# Exploring a minibinder interface with a YlbF family regulator

The target is a YlbF family regulator from Anaerostipes sp. 992a.

Target sequence: MTHRLIDSIKQSDYYRDYQECLKALKKKKDVYERFNQFRRQYYALTKDGQENFSEIEKLQQEYHALLVDTDVVEFMDAEDKVCAVMKDMYDTIAEGLEFDMDFMEG

Starting minibinder: GLSPAQQGKLMKEKYTFINKRITKLLLELVYEEAAAAGGDEETAEEAEEEVEEIMEFGEEMEKVFEIMAVRFTMNNH

The two are predicted to dock like this:
Amino acid sequence: MTHRLIDSIKQSDYYRDYQECLKALKKKKDVYERFNQFRRQYYALTKDGQENFSEIEKLQQEYHALLVDTDVVEFMDAEDKVCAVMKDMYDTIAEGLEFDMDFMEG
Amino acid sequence: GLSPAQQGKLMKEKYTFINKRITKLLLELVYEEAAAAGGDEETAEEAEEEVEEIMEFGEEMEKVFEIMAVRFTMNNH
């Protein structure tokens, strides 16, 4: 059952677009390596709800030329679509199985 | 209220919770089906393969929820 779900996701337009954008980004080896450096640093500054506003602004300024690269922008947009679809899928499953989520409402 | 980074963390916590519940339910179903099928060696091997697939999918989805939280923080900062 689980591998059939994964296969269905891999055949989707949104997953195919993600892989095409990733392939295009990887062809720019220096850009791809710098993008990974940016993401690791951004993750370290934001994980666990950390509020490192000044450090984040400095990081984004340092990487500004990278963050406007067309292949980077297109990849991030494609990645956001995959994440949104996965979010909606899990919300649908949780609603259909009637999970009690009241603890999340405060 | 909450800052974008704090909202991202709660979002990750929500989907991690849902993912763990789904994973647990899927594993219970695999074991129940294996028990109903009589428990011979071939049935047990098929169940172990299904368990591995379920665990791997759950691990990949945790990575997706990490990325989603980071992107939420970036997009709402």

All structures and binding changes here were computer predictions, not lab measurements.

## Step 1: Y15H, N19F, R71H

The binder's Tyr15 and Asn19 hydrogen-bonded to the target's Asp91 and Tyr90, respectively, while its Arg71 formed a salt bridge with Asp80. With all three replaced, predicted affinity fell sharply. No reliable pose emerged, so the loss could not be traced to one replacement. The starting design remained the incumbent, the best so far.

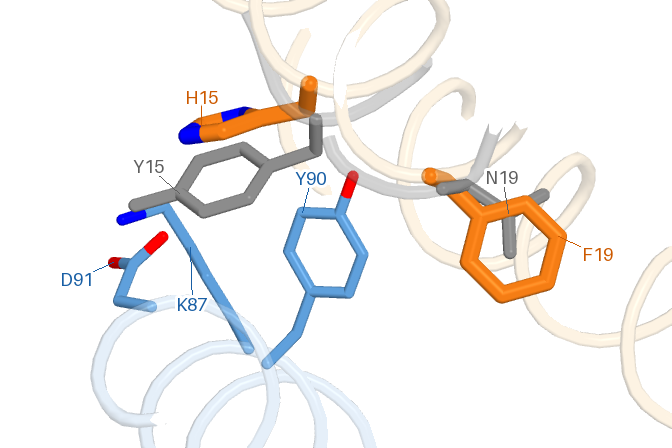
Y15H and N19F beside target Lys87, Tyr90 and Asp91, with old side chains gray, new ones orange and target residues blue. Only one of the repeated predictions is pictured each time, with dashes for its possible hydrogen bonds; only those that persist from model to model count as bonds in the text.

## Step 2: K14R, M61Y, M68S

Binder Lys14 paired with target Asp91, Met61 lay against the target's Met86 and Tyr90, and Met68 against its Cys83 and Lys87. Computed binding went far down. The model could not place this variant confidently; swapping flexible methionines for a bulky ring and a small polar group may have spoiled the fit.

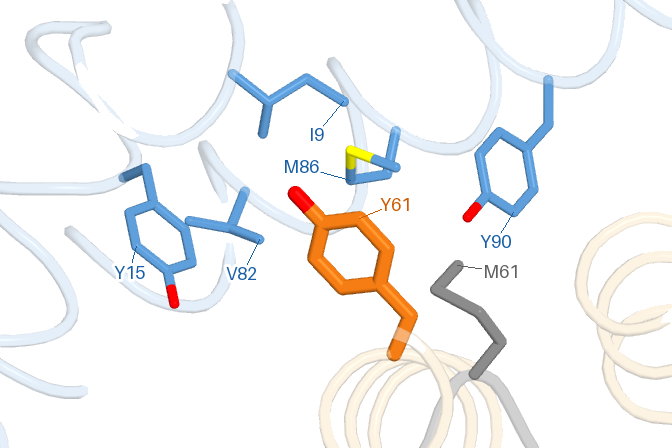
M61Y near target Met86 and Tyr90.

## Step 3: Y15R, I67L

Binder Tyr15 rested on the target's Lys87, Tyr90 and Asp91, and binder Ile67 on its Glu79 and Cys83. The pair was predicted to impair binding severely. Again the pose was uncertain, though an arginine at 15 might have been repelled by target Lys87.

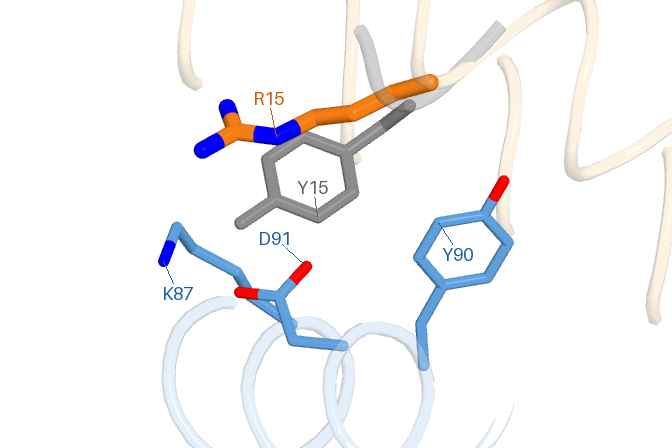
Y15R with target Lys87, Tyr90 and Asp91.

## Step 4: F17Y, R71N

The binder's Phe17 touched target Met101 and Phe103, and its Arg71 met target Met76 and Asp80. Predicted affinity held steady, and the incumbent stayed. Tyr17 kept both partners and added target Met104, while Asn71 hydrogen-bonded to target Glu79 and Asp80, perhaps making up for the lost salt bridge.

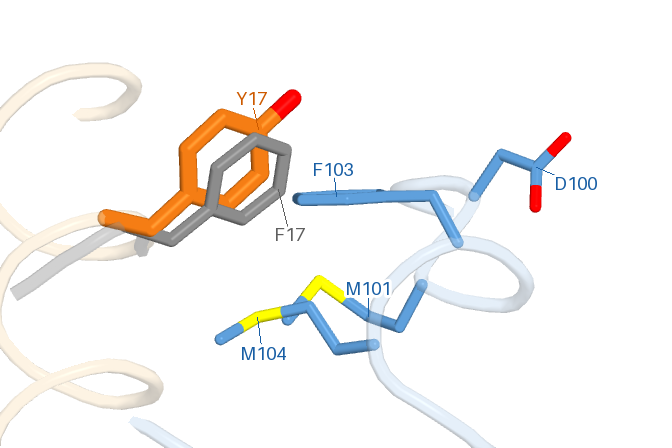
F17Y beside target Met101, Phe103 and Met104.

## Step 5: I22P, L26A

Binder Ile22 nestled among the target's Tyr90, Ile93 and Phe99, whereas Leu26 only grazed the target's first two residues. The variant underperformed badly in silico and had no trustworthy pose. Proline lacks the backbone NH that a helix needs, so it plausibly distorted the first helix at a hydrophobic contact.

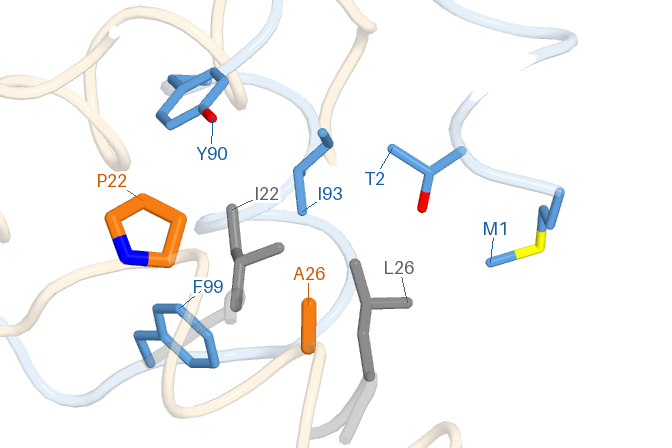
I22P and L26A, laid onto the earlier design's pose, near target Met1, Thr2, Tyr90, Ile93 and Phe99.

## Step 6: E50R, I67E

Binder Glu50 brushed target Met1 and Thr2, and binder Ile67 contacted target Glu79 and Cys83. Computed binding hardly moved, so neither replacement was kept. Arg50 stayed peripheral. Glu67 formed a salt bridge with target Arg39 but sat close to target Glu79, and attraction and repulsion may have cancelled.

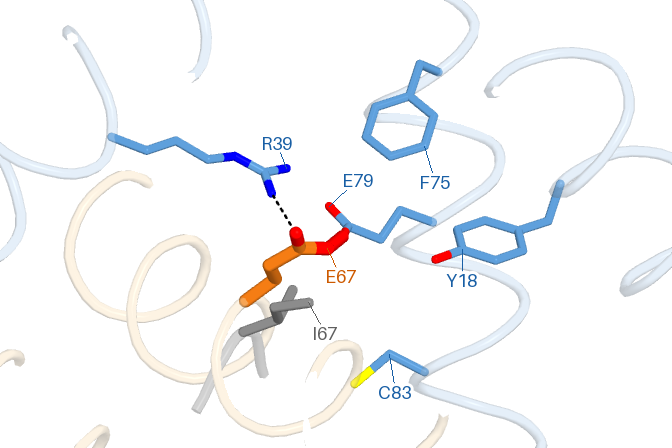
I67E among target Arg39, Glu79 and Cys83.

## Step 7: Y15L, E50K

The binder's Tyr15 supplied packing and a hydrogen bond to target Asp91; its Glu50 made little contact. This variant was expected to bind about as well as the incumbent, which stayed. Leu15 retained only target Lys87, and Lys50 had no stable partner. New contacts, including binder Met11 against target Lys87, may have compensated.

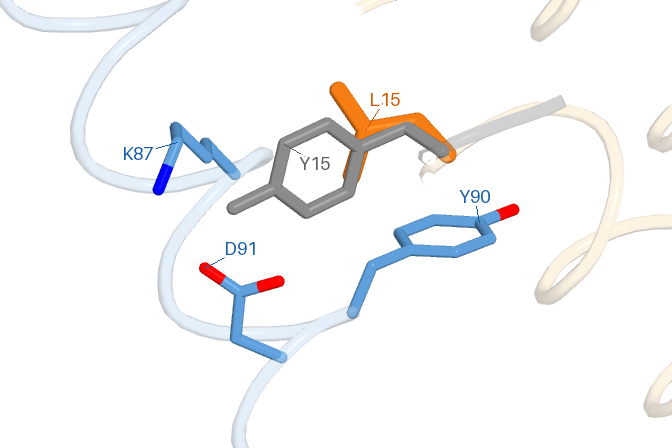
Y15L facing target Lys87, Tyr90 and Asp91.

## Step 8: A5S, F17L, N19G

Binder Ala5 sat against target Gly49, binder Phe17 against target Met101 and Phe103, and binder Asn19 bonded to target Tyr90. Predicted affinity was essentially unchanged, and the trio was dropped. Ser5 hydrogen-bonded to the backbone of target Gly49 and Gln50, possibly offsetting the contacts that the smaller Leu17 and Gly19 gave up.

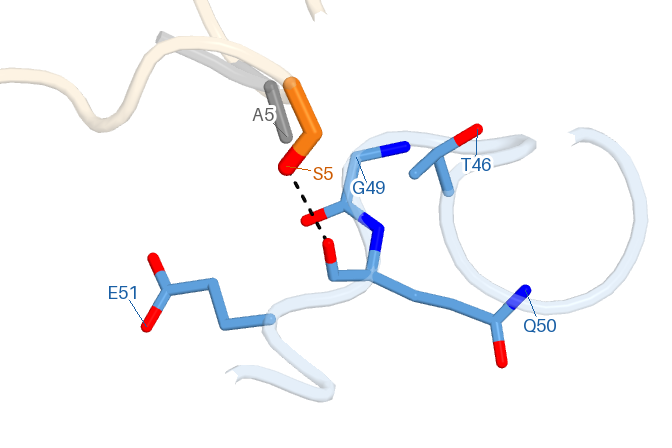
A5S next to target Gly49 and Gln50.

## Step 9: K9G, N75P

Binder Lys9 leaned on the target's Asp48 and Gly49, and binder Asn75 skimmed its Asp80. Computed binding went down. Gly9 lost the loop contacts, and Pro75 only grazed target Tyr42 and Gln60. Both new residues tend to destabilize helices, which may have added to the cost.

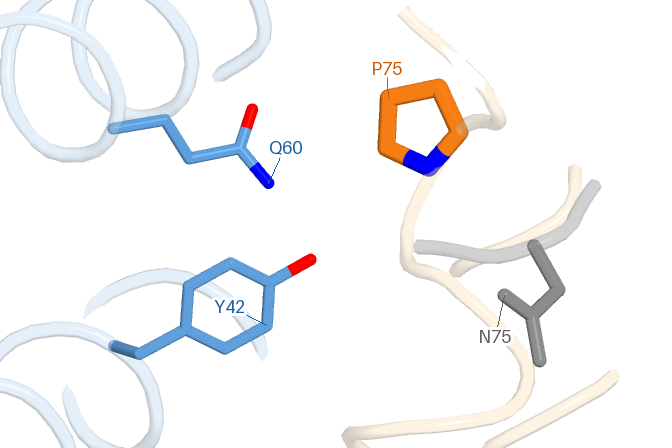
N75P near target Tyr42 and Gln60, with the old binder laid onto the new pose.

## Step 10: F17Y, H77N

The binder's Phe17 lay on target Met101 and Phe103, and its terminal His77 on target Phe53 and Ile56. Predicted affinity rose, making this the new incumbent. Tyr17 kept the same partners, while Asn77 touched the target only lightly. Elsewhere, binder Gln6 bonded to target Glu51 and binder Thr73 reached target Tyr42. These contacts did not clearly explain the gain.

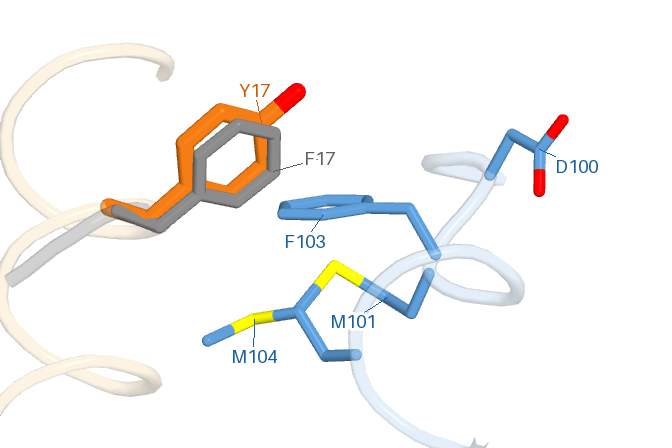
F17Y alongside target Met101 and Phe103.

## Step 11: I18K, R71N

Binder Ile18 sat among the target's Tyr90, Ala94, Phe99 and Met101, and binder Arg71 paired with its Asp80. The result was expected to be a weaker binder. Lys18 lost both aromatic partners and formed a salt bridge with target Asp91, which binder Lys14 gave up. Asn71 bonded as in step 4, where binding was predicted to hold, so charge in a hydrophobic site was the likelier cause.

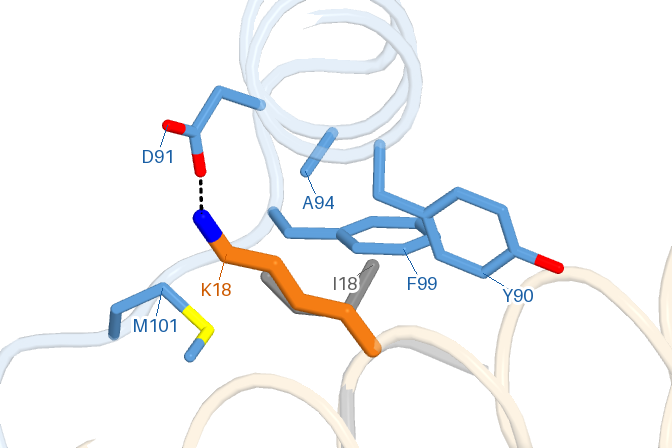
I18K amid target Tyr90, Asp91, Ala94, Phe99 and Met101.

## Step 12: V70F, T73V

Binder Val70 touched the target's Tyr42 and Tyr43, and binder Thr73 its Tyr42 and Thr46. The variant outperformed the incumbent in silico and took its place. Phe70 kept both tyrosines and extended to target Arg39, Val73 stayed on target Thr46, and binder Asn77 gained a hydrogen bond to target Tyr42. More nonpolar surface probably suited this aromatic patch, though the two replacements were never separated.

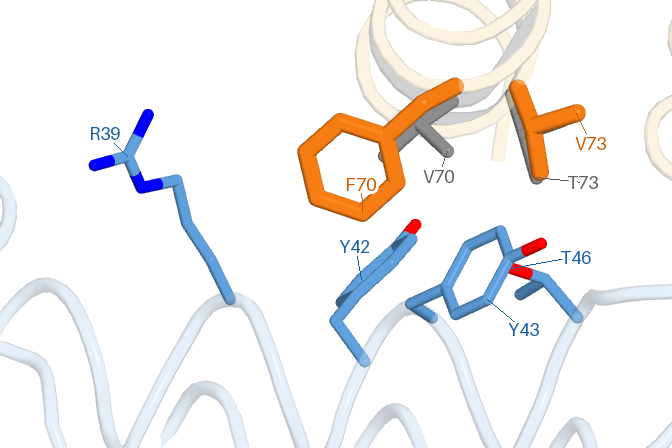
V70F and T73V against target Arg39, Tyr42, Tyr43 and Thr46.

## Step 13: K9V, E53V, R71H

Binder Lys9 touched target Asp48, binder Glu53 hydrogen-bonded to target His3, and binder Arg71 met target Met76 and Asp80. Together the replacements were predicted to improve binding, and all three were carried forward. Val9 still touched Asp48, and Val53 rested on the target's Thr2 and His3. His71 fitted against its Met76, Glu79 and Asp80, hydrogen-bonding to Glu79. Closer packing may have outweighed the lost salt bridge, and R71H alone now seemed an unlikely explanation for step 1.

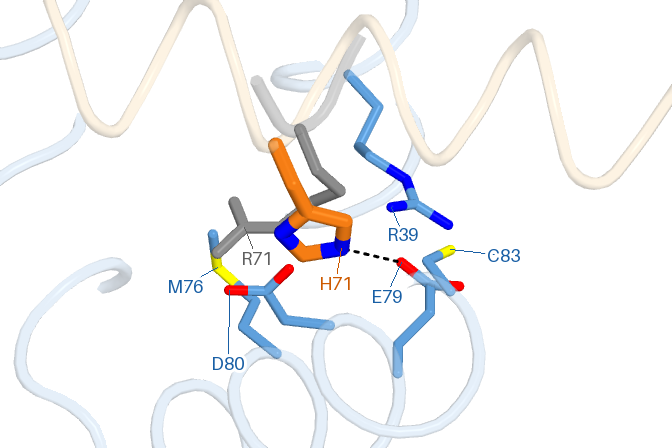
R71H beside target Met76, Glu79 and Asp80.

## Step 14: T23V, N75E

Binder Thr23 had no lasting target contact, while binder Asn75 now hydrogen-bonded to target Asp80. Computed binding stayed level, and the incumbent stood. Val23 also made no stable contact. Glu75 put a like charge near Asp80, apparently at little cost, perhaps because a helix end can give way.

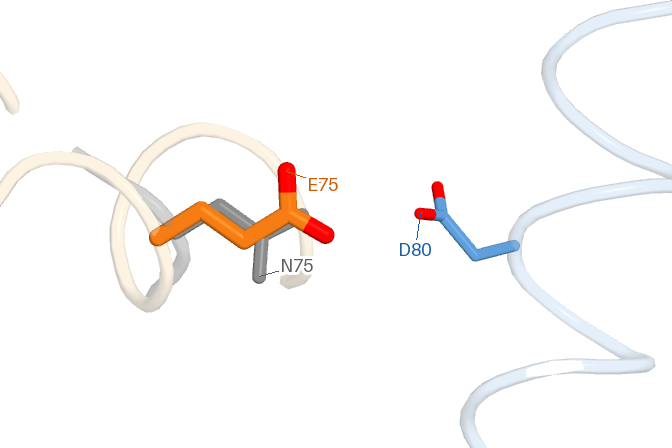
N75E near target Asp80.

## Step 15: N19M, E50A

The incumbent's Asn19 hydrogen-bonded to target Tyr90, and its Glu50 had by now found the backbone of target Thr2. Predicted affinity dropped steeply. Met19 still touched Tyr90, but both hydrogen bonds were gone. Each position had tolerated change in the starting design, so the combined loss, or the altered context, may have mattered.

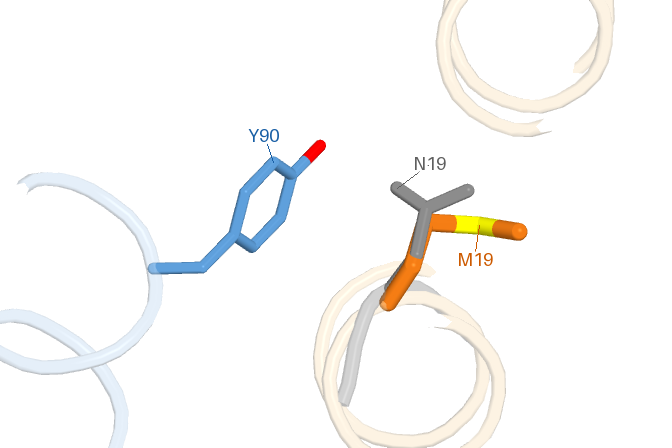
N19M against target Tyr90.

## Step 16: L25F, E50I

Binder Leu25 contacted target Phe99, and binder Glu50 held the backbone of target Thr2. This pair underperformed in silico. Phe25 touched target Leu97 instead, Ile50 had no stable partner, and the salt bridge from binder Lys14 to target Asp91 disappeared. Alongside step 15, this hinted that Glu50 had become useful.

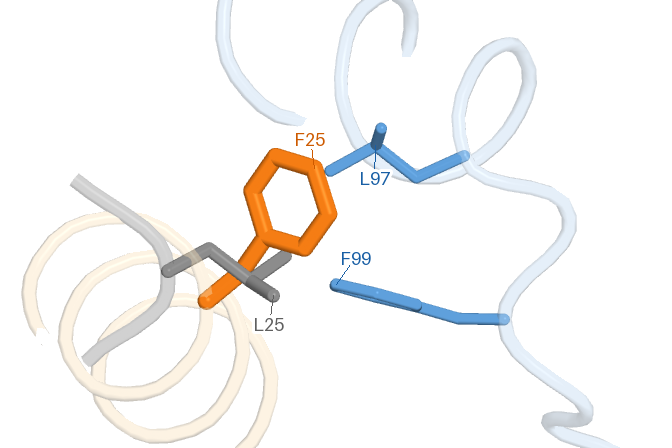
L25F with target Leu97 and Phe99.

## Step 17: E41P, M55E

Neither Glu41 nor Met55, both in the binder's second helix, made consistent contact with the target. No real change in binding was predicted, and the incumbent remained. The new residues also stayed clear. Proline was probably tolerated because position 41 lay near the start of its helix, away from the interface.

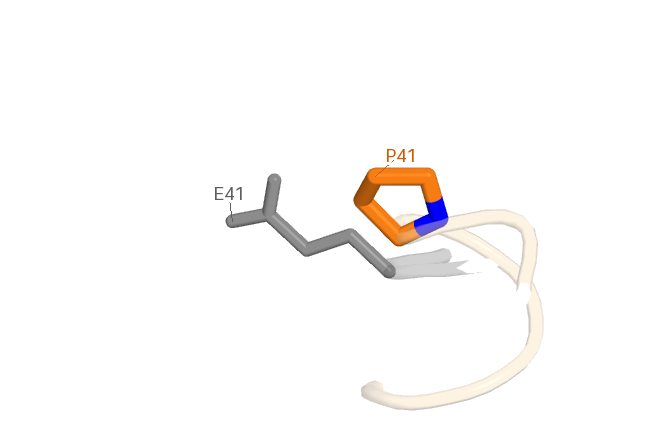
E41P, with no target residue close enough to be drawn.

## Step 18: K14Q, I18N

Binder Lys14 paired with target Asp91 and touched target Met104, while binder Ile18 occupied the hydrophobic site by target Tyr90 and Phe99. Computed binding plunged. Gln14 lost its partners, Asn18 scarcely reached Tyr90, and contacts at the binder's N-terminus shifted. As in step 11, a polar residue seemed a poor match for position 18.

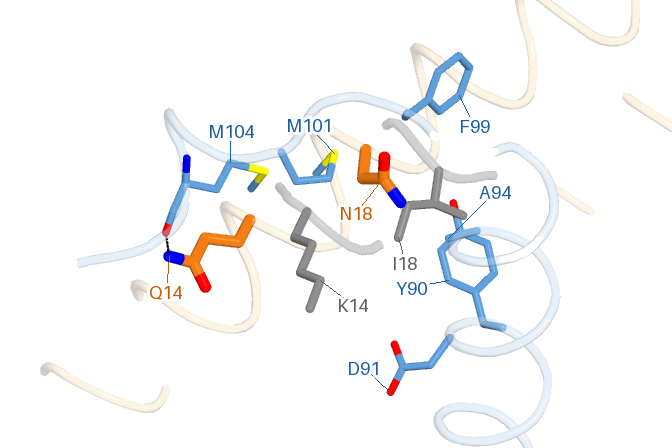
I18N and K14Q near target Tyr90, Asp91, Phe99 and Met104.

## Step 19: S3L, H71N

The binder's Ser3 touched target Glu51, and its His71 lay against target Met76, Glu79 and Asp80. The replacements were predicted to impair binding. Leu3 still touched Glu51, and Asn71 bonded to both acids but lost the ring's packing. That may have contributed, as may the lost salt bridge from binder Lys14 to target Asp91.

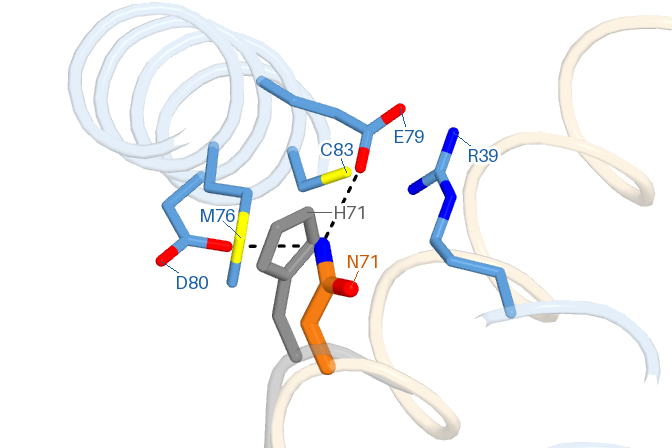
H71N among target Met76, Glu79 and Asp80.

## What this target wants

The best design overall came from step 13 and carried K9V, F17Y, E53V, V70F, R71H, T73V and H77N. It was predicted to bind far better than the start, with a confidently modelled interface.

Final minibinder: GLSPAQQGVLMKEKYTYINKRITKLLLELVYEEAAAAGGDEETAEEAEEEVEVIMEFGEEMEKVFEIMAFHFVMNNN

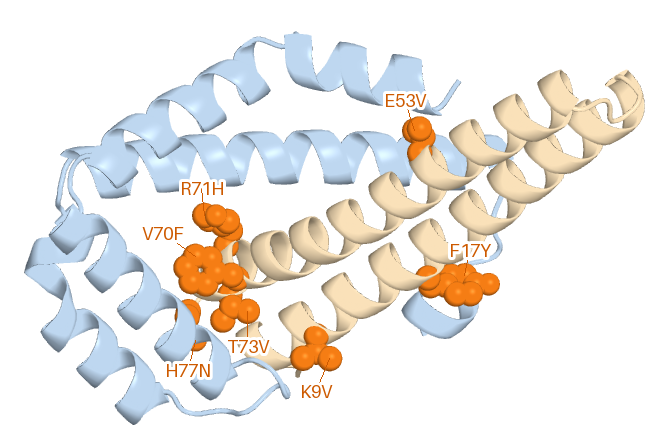
The final complex, with the target pale blue, the binder pale orange and side chains that differ from the start as orange spheres.

On the binder's first helix, the predictions favored hydrophobic residues at 18, 22 and 25 around target Phe99, and an aromatic at 17 against target Met101 and Phe103. Binder Lys14, Tyr15 and Asn19 supplied polar contacts to target Asp91 and Tyr90, although each contact could be lost in some backgrounds.

On the second helix, they favored a nonpolar face: Val53 and Phe57 against the target's N-terminal helix, Met61, Val64 and Met68 around its Cys83 and Met86, and Phe70, Val73 and Met74 around its Tyr42. Glu50 suited the backbone of target Thr2, and His71 combined packing with hydrogen bonding at target Glu79. Since replacements always came in groups, these preferences remained inferences.

The predictions argued against polar or charged residues at binder position 18, proline within the contacting stretches of helix, and removing the hydrogen bonds at 19 and 50 together.